An arginine stands out from a helix of the target, a DinB-like domain-containing protein from Alicyclobacillus. Beside it lie another arginine and a lysine, while methionine, tryptophan and phenylalanine form a greasy patch nearby. Our binder is a nanobody modelled across this surface. Every structure and verdict here comes from computation, and none from experiment.

Target sequence: MDSFAFVESTHRETLAVIDSATDEEFNASPGAGRWSVAQVLEHIWKTDMSIIPVFRRAAKDRRPYTGTPKGVERAADRSVKLEAPEFIRPSDEPRSRDALRQALEDARRTLIESARALGGPEELARLAAPVPHPVLGELSLREWLEFVGYHERRHVAQAREALEAVRRA

Starting nanobody: QVQLVESGGGLVQAGGSLRLSCAASGSISRIYEMGWYRQAPGKQRELVAAINYFKRTDYADSVKGRFTLSRDNAKNTVYLQMNSLKPEDTAVYYCNVDAPTDYWGQGTQVTVSS

Structure prediction before any mutation:
């Protein structure tokens, strides 16, 4: 599965969680210290919004990638601590399910369009990201795109667990 | 129509300071990021500093600790405070507002003499 097909697939998984939850389940707390479904999805949205500039900056200042792959699939491994920066942590406020769904769709569409404007997966692999990833270091643009998918997969699993916990309560 | 108005460039001795400003006029939809790029003669344009939708700032390694980007949301204005300037900072500095439409200023010359 190419990198674009991958992130489209993980996006569909995210939307499926949204569509399967009732409005009440969406914002319900799954327990102390745990994010609700809405909070997990808000974090995914903030992450996409924060990554859009990676691709759009690269379009303004194209630079060849000369590094080596960093194993971005680790972002899906929930046993590895990849701490989110404070600015992309979700809020404590309830979210409209429909409004968040639309925000997620708009952000993912923009992210994919911005990446495609630079080329296909092989061209993205030859382009350096303009800033290092805070944990993984210097990445190619293809690795940044794949990170989006792996990071989302991690949080889809978390959202499904939150939904299951709310349903058992 | 959106216009970016840059100001604050000029000639300064090494070790000096300048403050660039960029004011956006008109209606701008969702802004992904605002910031500054620079281009020296014969060199590729490079990012200097940017502030994203959630107000995280990023800096080029060559300017970290010397330059500070700030934003006045009420005025749709970004400022670049440039301290401890070096001859290597000599370039045309371009304001950029990245939204669904990508906006660029006309550029302002910064010249740092030794």

Residues are numbered sequentially along each chain, without an antibody scheme. Our opening arginine is target Arg56; take care, because the binder starts with an Arg56 of its own.

## Variant 1: P100E

Binder Pro100, in CDR3, only grazes target Arg56. What does P100E do to target engagement?

Prediction: Probably stronger engagement, and we carry the mutation forward.

Glu100 also just brushes that arginine. Elsewhere, binder Glu33 stops packing against target Arg57, and binder Asn96 loses its hydrogen bond to target Lys60. These contacts do not explain the gain, though longer-range attraction to the positive patch might.

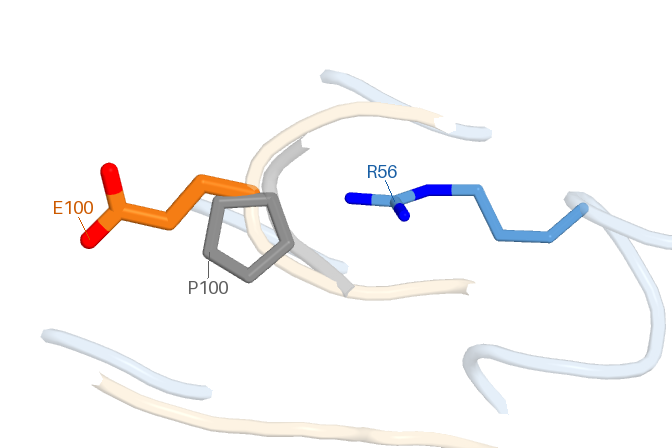
P100E beside target Arg56, with the old side chain gray, the new one orange and the target residue blue. Dashes in these pictures mark polar contacts in a single prediction; only those that persist from model to model count as bonds in the text.

## Variant 2: Y53Q+D98G

Binder Tyr53, in CDR2, rests on target Trp45 and Met49, while Asp98, in CDR3, forms salt bridges with target Arg56 and Lys60. Can Y53Q+D98G out-bind the best design so far?

Prediction: No, it is expected to fall short.

Gln53 hardly reaches target Met49, and Gly98 merely skims target Arg56. Aromatic packing and charge pairing vanish together, so either loss could be responsible.

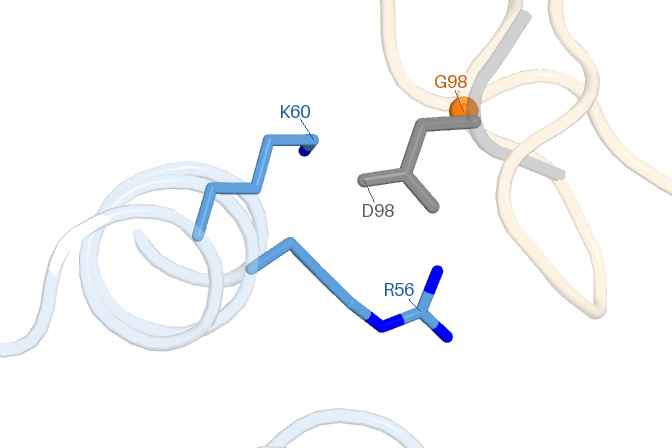
D98G with target Arg56 and Lys60.

## Variant 3: E33Y

Binder Glu33, in CDR1, lies against target Pro53 and pairs with target Arg57. What is your estimate: does E33Y strengthen, weaken or preserve binding?

Prediction: It weakens binding, by this estimate.

Tyr33 contacts target Pro53 and Arg57 and hydrogen-bonds to Lys60. A neutral ring apparently cannot make up for the salt bridge it replaces.

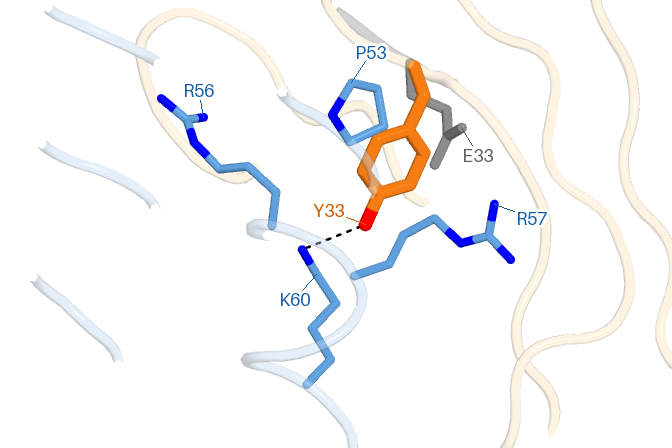
E33Y among target Pro53, Arg56, Arg57 and Lys60.

## Variant 4: Y53L+A99L

Binder Tyr53 covers target Trp45 and Met49, and the backbone of Ala99, in CDR3, hydrogen-bonds to target Arg56. Would the nanobody bind better or worse after Y53L+A99L?

Prediction: Worse, as modelled.

Leu99 keeps the backbone bond, and Leu53 keeps target Met49 but loses Trp45. Contacts gained elsewhere, with target Arg56, Lys60 and Val131, do not rescue the variant. Leucine may lack the reach of the ring, although Leu99 could share the blame.

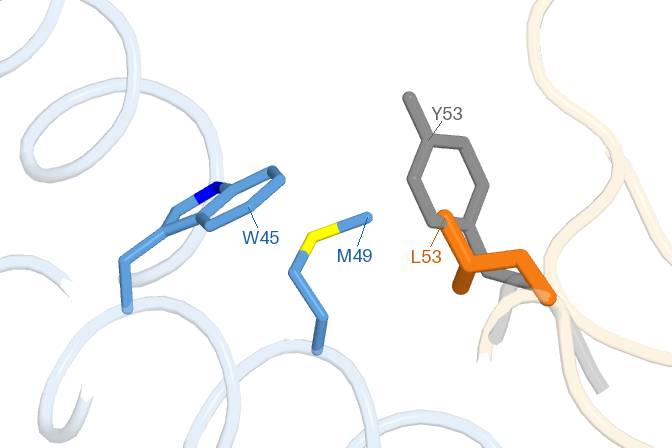
Y53L beside target Trp45 and Met49.

## Variant 5: R56L+D58E

In CDR2, binder Arg56 leans on target Phe87, and binder Asp58 sits against target Arg57 in a salt bridge. How does R56L+D58E compare in affinity with the best design so far?

Prediction: Its computed affinity is lower.

Leu56 still meets the phenylalanine, and Glu58 retains the bridge but loses the packing. The longer acid may fit less snugly, or binder position 56 may prefer a polar tip.

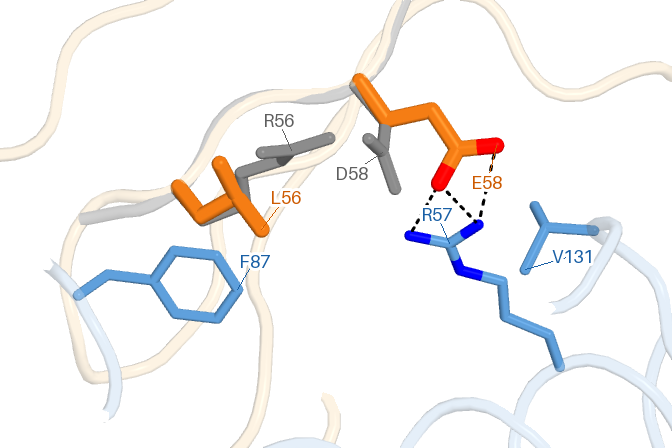
R56L+D58E with target Arg57, Phe87 and Val131.

## Variant 6: D58S+D98R

Binder Asp58 pairs with target Arg57, and binder Asp98 with target Arg56 and Lys60. What consequence do you expect from D58S+D98R?

Prediction: Probably far weaker engagement.

The nanobody cannot be placed reliably, so we have no new contacts to read. Removing these acids and adding a positive charge plausibly turns attraction to the basic helix into repulsion.

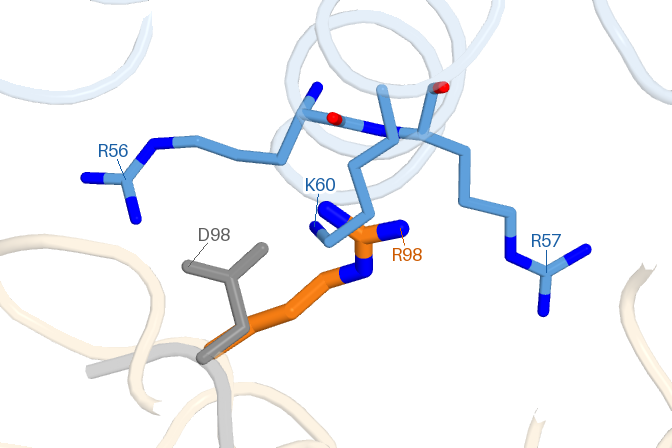
D98R, with the variant laid onto the earlier design's pose, near target Arg56, Arg57 and Lys60.

## Variant 7: Y32R+D98E

Binder Tyr32, in CDR1, nestles among target Met49, Ile52 and Thr110, hydrogen-bonding to the threonine. Binder Asp98 bridges target Arg56 and Lys60. Can Y32R+D98E beat the best design so far?

Prediction: No, its modelled binding falls far short.

Glu98 preserves the salt bridges, but Arg32 abandons the tyrosine's niche and puts its positive charge against target Arg56. Other contacts shift, with binder Phe54 trading target Trp45 for Ser50. Lost packing and repulsion make Y32R the likelier cause, though it is not tested alone.

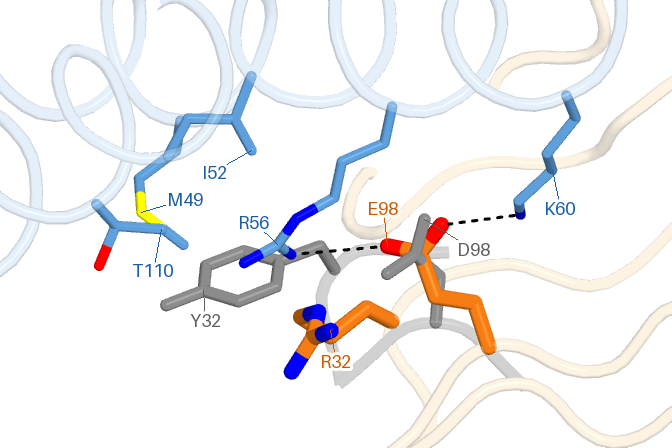
Y32R+D98E with target Met49, Ile52, Arg56, Lys60 and Thr110.

## Variant 8: E33M+N52F

Binder Glu33 touches target Pro53 and pairs with Arg57, while Asn52, in CDR2, lightly brushes target Ser50 and Phe87. Is binding better or worse after E33M+N52F?

Prediction: Far worse, by the calculation.

Met33 makes only faint contact with target Lys60, and Phe52 takes over the packing on target Pro53. Binder Arg30 also leaves target Met49. The missing salt bridge probably hurts, and the bulky ring may add to the cost.

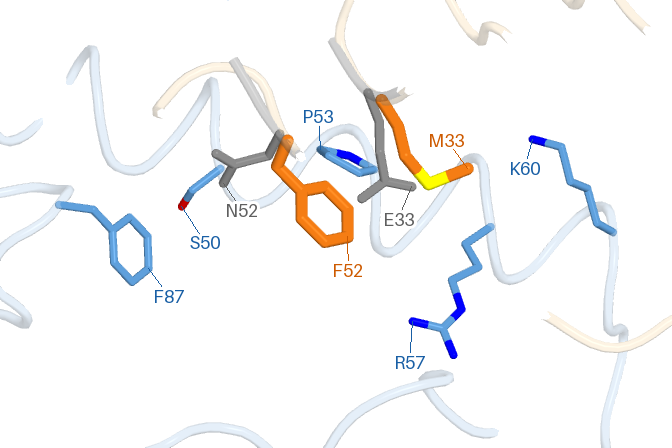
E33M+N52F with target Ser50, Pro53, Arg57, Lys60 and Phe87.

## Variant 9: D98Y

Binder Asp98 lies along target Arg56, pairing with it and with Lys60. Would you estimate that D98Y strengthens, weakens or preserves binding?

Prediction: The estimate is that it weakens binding.

Tyr98 spreads over target Ile52, Pro53 and Arg56 and hydrogen-bonds to Ser114. Binder Asn52 and Asn96 gain hydrogen bonds too. Perhaps this large, rigid side chain fits too awkwardly to repay the lost charge pairing; added contacts alone do not guarantee improvement.

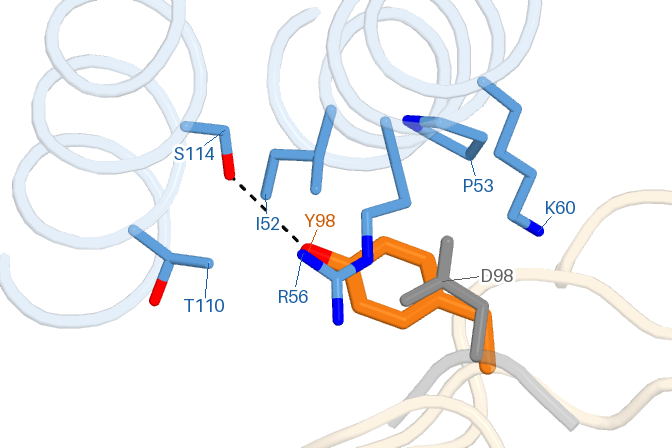
D98Y among target Ile52, Pro53, Arg56, Lys60 and Ser114.

## Variant 10: N52Q

Binder Asn52 scarcely reaches target Ser50 and Phe87. How does the affinity of N52Q compare with that of the best design so far?

Prediction: It is expected to be lower.

The longer Gln52 presses on target Ser50 and Pro53 and hydrogen-bonds to the serine's backbone, while binder Arg30 gains a salt bridge to target Asp106. These contacts look helpful and leave the result unexplained.

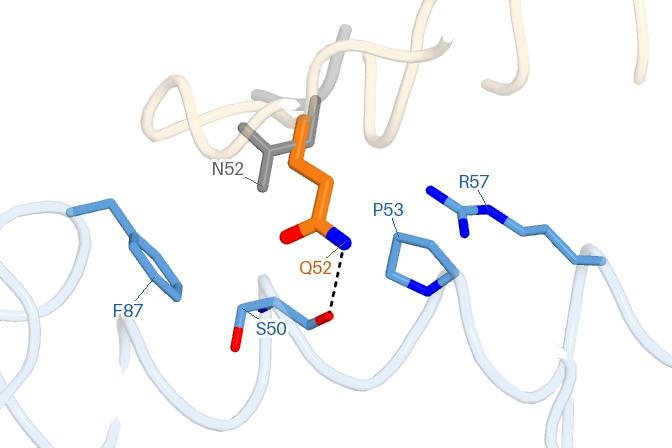
N52Q near target Ser50, Pro53, Arg57 and Phe87.

## Variant 11: Y32T+D102L

Binder Tyr32 occupies the niche formed by target Met49, Ile52 and Thr110, and Asp102, in CDR3, pairs with target Lys60. What happens to engagement with Y32T+D102L?

Prediction: It probably becomes much weaker.

No dependable binding arrangement emerges. Threonine is presumably too short to replace the ring, and leucine cannot form a salt bridge, but we cannot separate the effects.

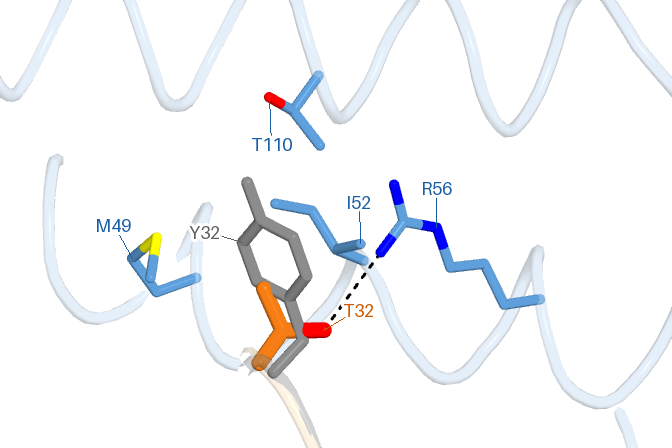
Y32T with target Met49, Ile52, Arg56 and Thr110.

## Variant 12: R30T+R56Q

Binder Arg30, in CDR1, rests against target Met49, and binder Arg56 against target Phe87. Can R30T+R56Q out-bind the best design so far?

Prediction: Yes, as modelled it can, and both mutations join P100E.

Thr30 only skims the methionine, while Gln56 stays on the phenylalanine. No new contact accounts for the gain. Shedding positive charge may ease the approach to a basic site, though neither mutation can claim sole credit.

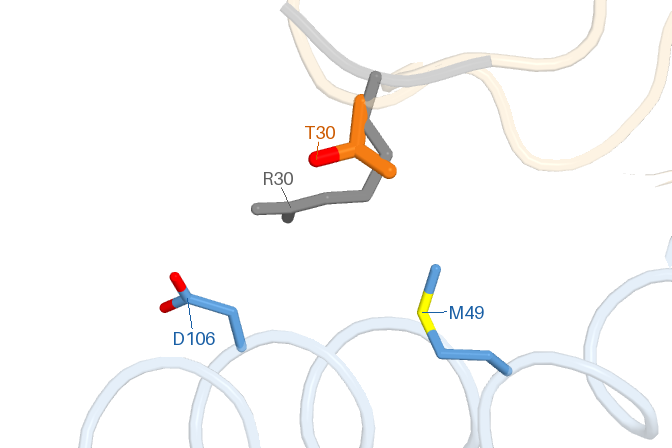
R30T near target Met49 and Asp106.

## Variant 13: Y53L+D98Y

In this updated design, binder Tyr53 still covers target Trp45 and Met49, and binder Asp98 still bridges target Arg56 and Lys60. Does Y53L+D98Y strengthen, weaken or preserve binding?

Prediction: It weakens binding, according to the computation.

The nanobody settles differently, with Leu53 on target Phe87. Tyr98 contacts target Met49 and Pro53, hydrogen-bonding to the methionine's backbone. The rearrangement suggests that these side chains support the earlier fit poorly.

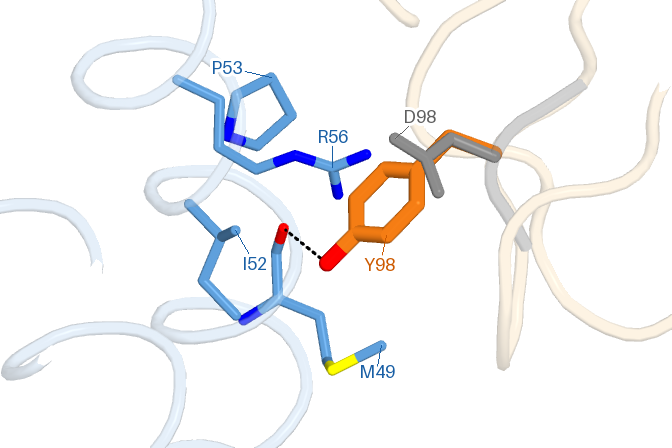
D98Y, with the old binder laid onto the new pose, beside target Met49, Ile52, Pro53 and Arg56.

## Variant 14: A99S

Binder Ala99 holds target Arg56 through a backbone hydrogen bond. Would A99S bind better or worse?

Prediction: Neither, it is expected to be similar, and we keep alanine.

Ser99 makes the same bond. Because the main chain supplies it, a small side-chain change probably matters little.

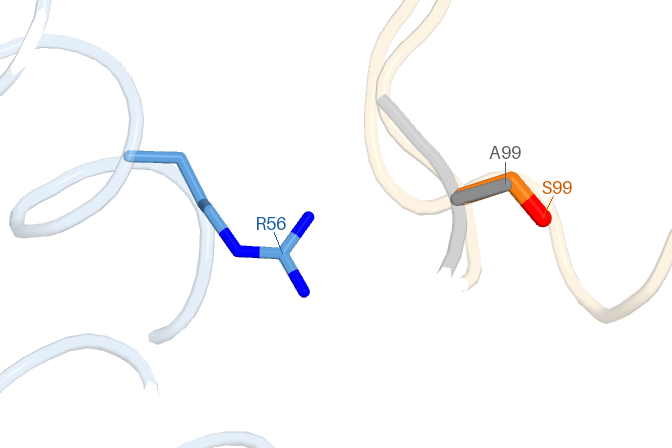
A99S beside target Arg56.

## Variant 15: F54V

Binder Phe54, in CDR2, lies across target Trp45, Lys46, Met49 and Phe87. How does F54V compare in affinity with the best design so far?

Prediction: Their computed affinities match closely, and phenylalanine stays.

Val54 contacts target Lys46, Ser50 and Phe87. Elsewhere, among other shifts, target Lys60 loses its salt bridge to binder Asp98 but gains a hydrogen bond to binder Asn96. A smaller hydrophobic group seems sufficient, perhaps because gains offset losses.

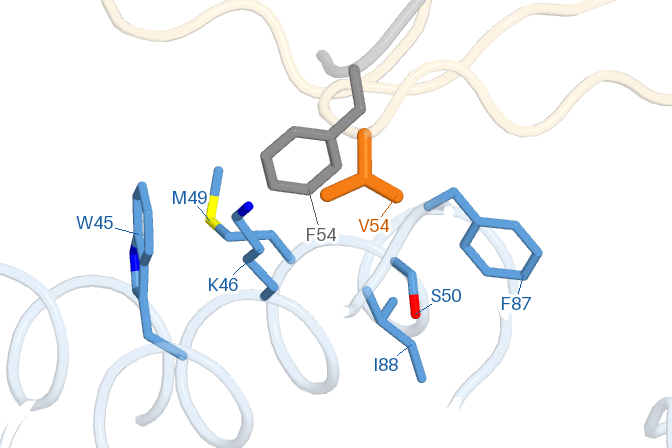
F54V among target Trp45, Lys46, Met49, Ser50 and Phe87.

## Variant 16: K55G+D98I

Binder Lys55, in CDR2, has no lasting target contact, whereas binder Asp98 pairs with target Arg56 and Lys60. What do you predict for engagement after K55G+D98I?

Prediction: Probably stronger engagement, and both mutations are carried forward.

Gly55 likewise finds no partner, and Ile98 fits against target Pro53 and Arg56. That arginine gains a salt bridge from binder Asp102 and a backbone hydrogen bond from binder Glu100, although binder Asp58 loses its packing against target Arg57. Compact hydrophobic packing may work here because another acid takes over the charge pairing. Removing the lysine's charge, or freeing the loop with glycine, could also contribute.

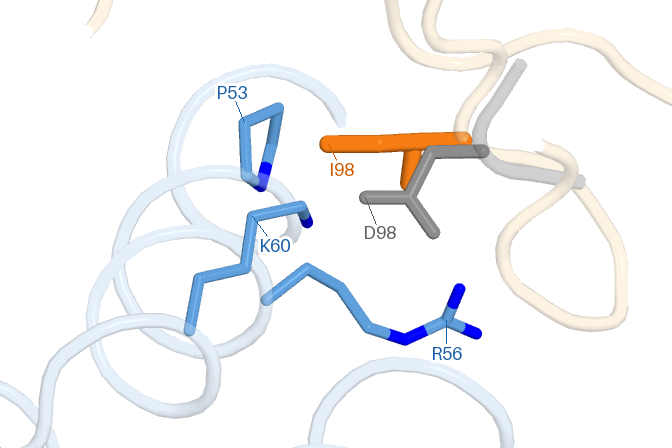
D98I with target Pro53, Arg56 and Lys60.

## Variant 17: T30P+D102S

Binder Thr30 grazes target Met49, and binder Asp102 now bridges target Arg56 and Lys60. Can T30P+D102S out-bind the best design so far?

Prediction: No, its expected binding is far weaker.

Pro30 settles onto the methionine, but Ser102 loses hold of the target. Binder Tyr53 also leaves target Trp45, and binder Ala99 loses its bond to target Arg56. Removing the acid probably unmoors CDR3, though proline may also distort CDR1.

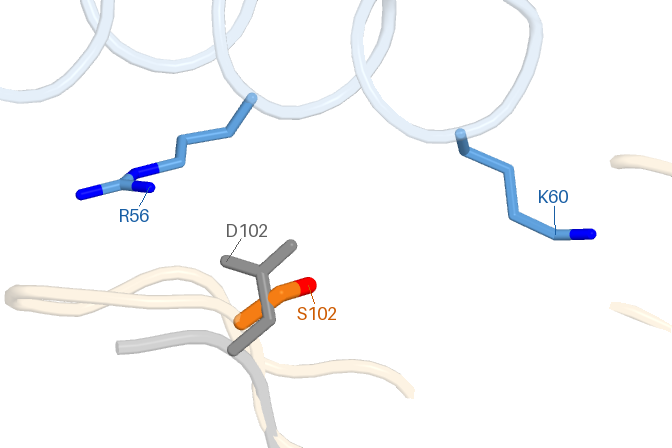
D102S near target Arg56 and Lys60.

## What the target asks of a binder

The best design overall carries R30T+K55G+R56Q+D98I+P100E. It is predicted to bind far better than the start, with a confidently modelled interface.

Final sequence: QVQLVESGGGLVQAGGSLRLSCAASGSISTIYEMGWYRQAPGKQRELVAAINYFGQTDYADSVKGRFTLSRDNAKNTVYLQMNSLKPEDTAVYYCNVIAETDYWGQGTQVTVSS

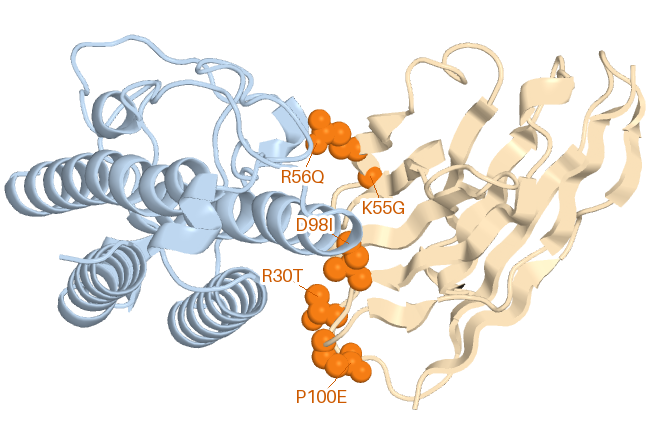
The whole final complex, with the target pale blue, the binder pale orange and the side chains that differ from the start as orange spheres.

The predictions favor acids facing the target's basic helix: binder Glu33 and Asp58 for target Arg57, and binder Asp102 for target Arg56 and Lys60. The backbones of binder Ala99 and Glu100 also hold target Arg56, with glutamate preferred to proline at 100, while framework Tyr37 and Trp104 rest against target Lys60. Binder position 98 accommodates isoleucine, at least alongside Gly55 and with Asp102 supplying the charge.

On the hydrophobic side, they favor binder Tyr32 against target Met49, Ile52 and Thr110, and binder Tyr53 against target Trp45 and Met49. Near target Phe87, binder position 54 accepts phenylalanine or valine, and glutamine serves at 56.

They argue against adding positive charge near the basic helix, enlarging binder Asn52, placing tyrosine at binder positions 33 or 98, and giving up binder Tyr32, Tyr53, Asp58 or Asp102, although the case for keeping those last residues rests on paired mutations.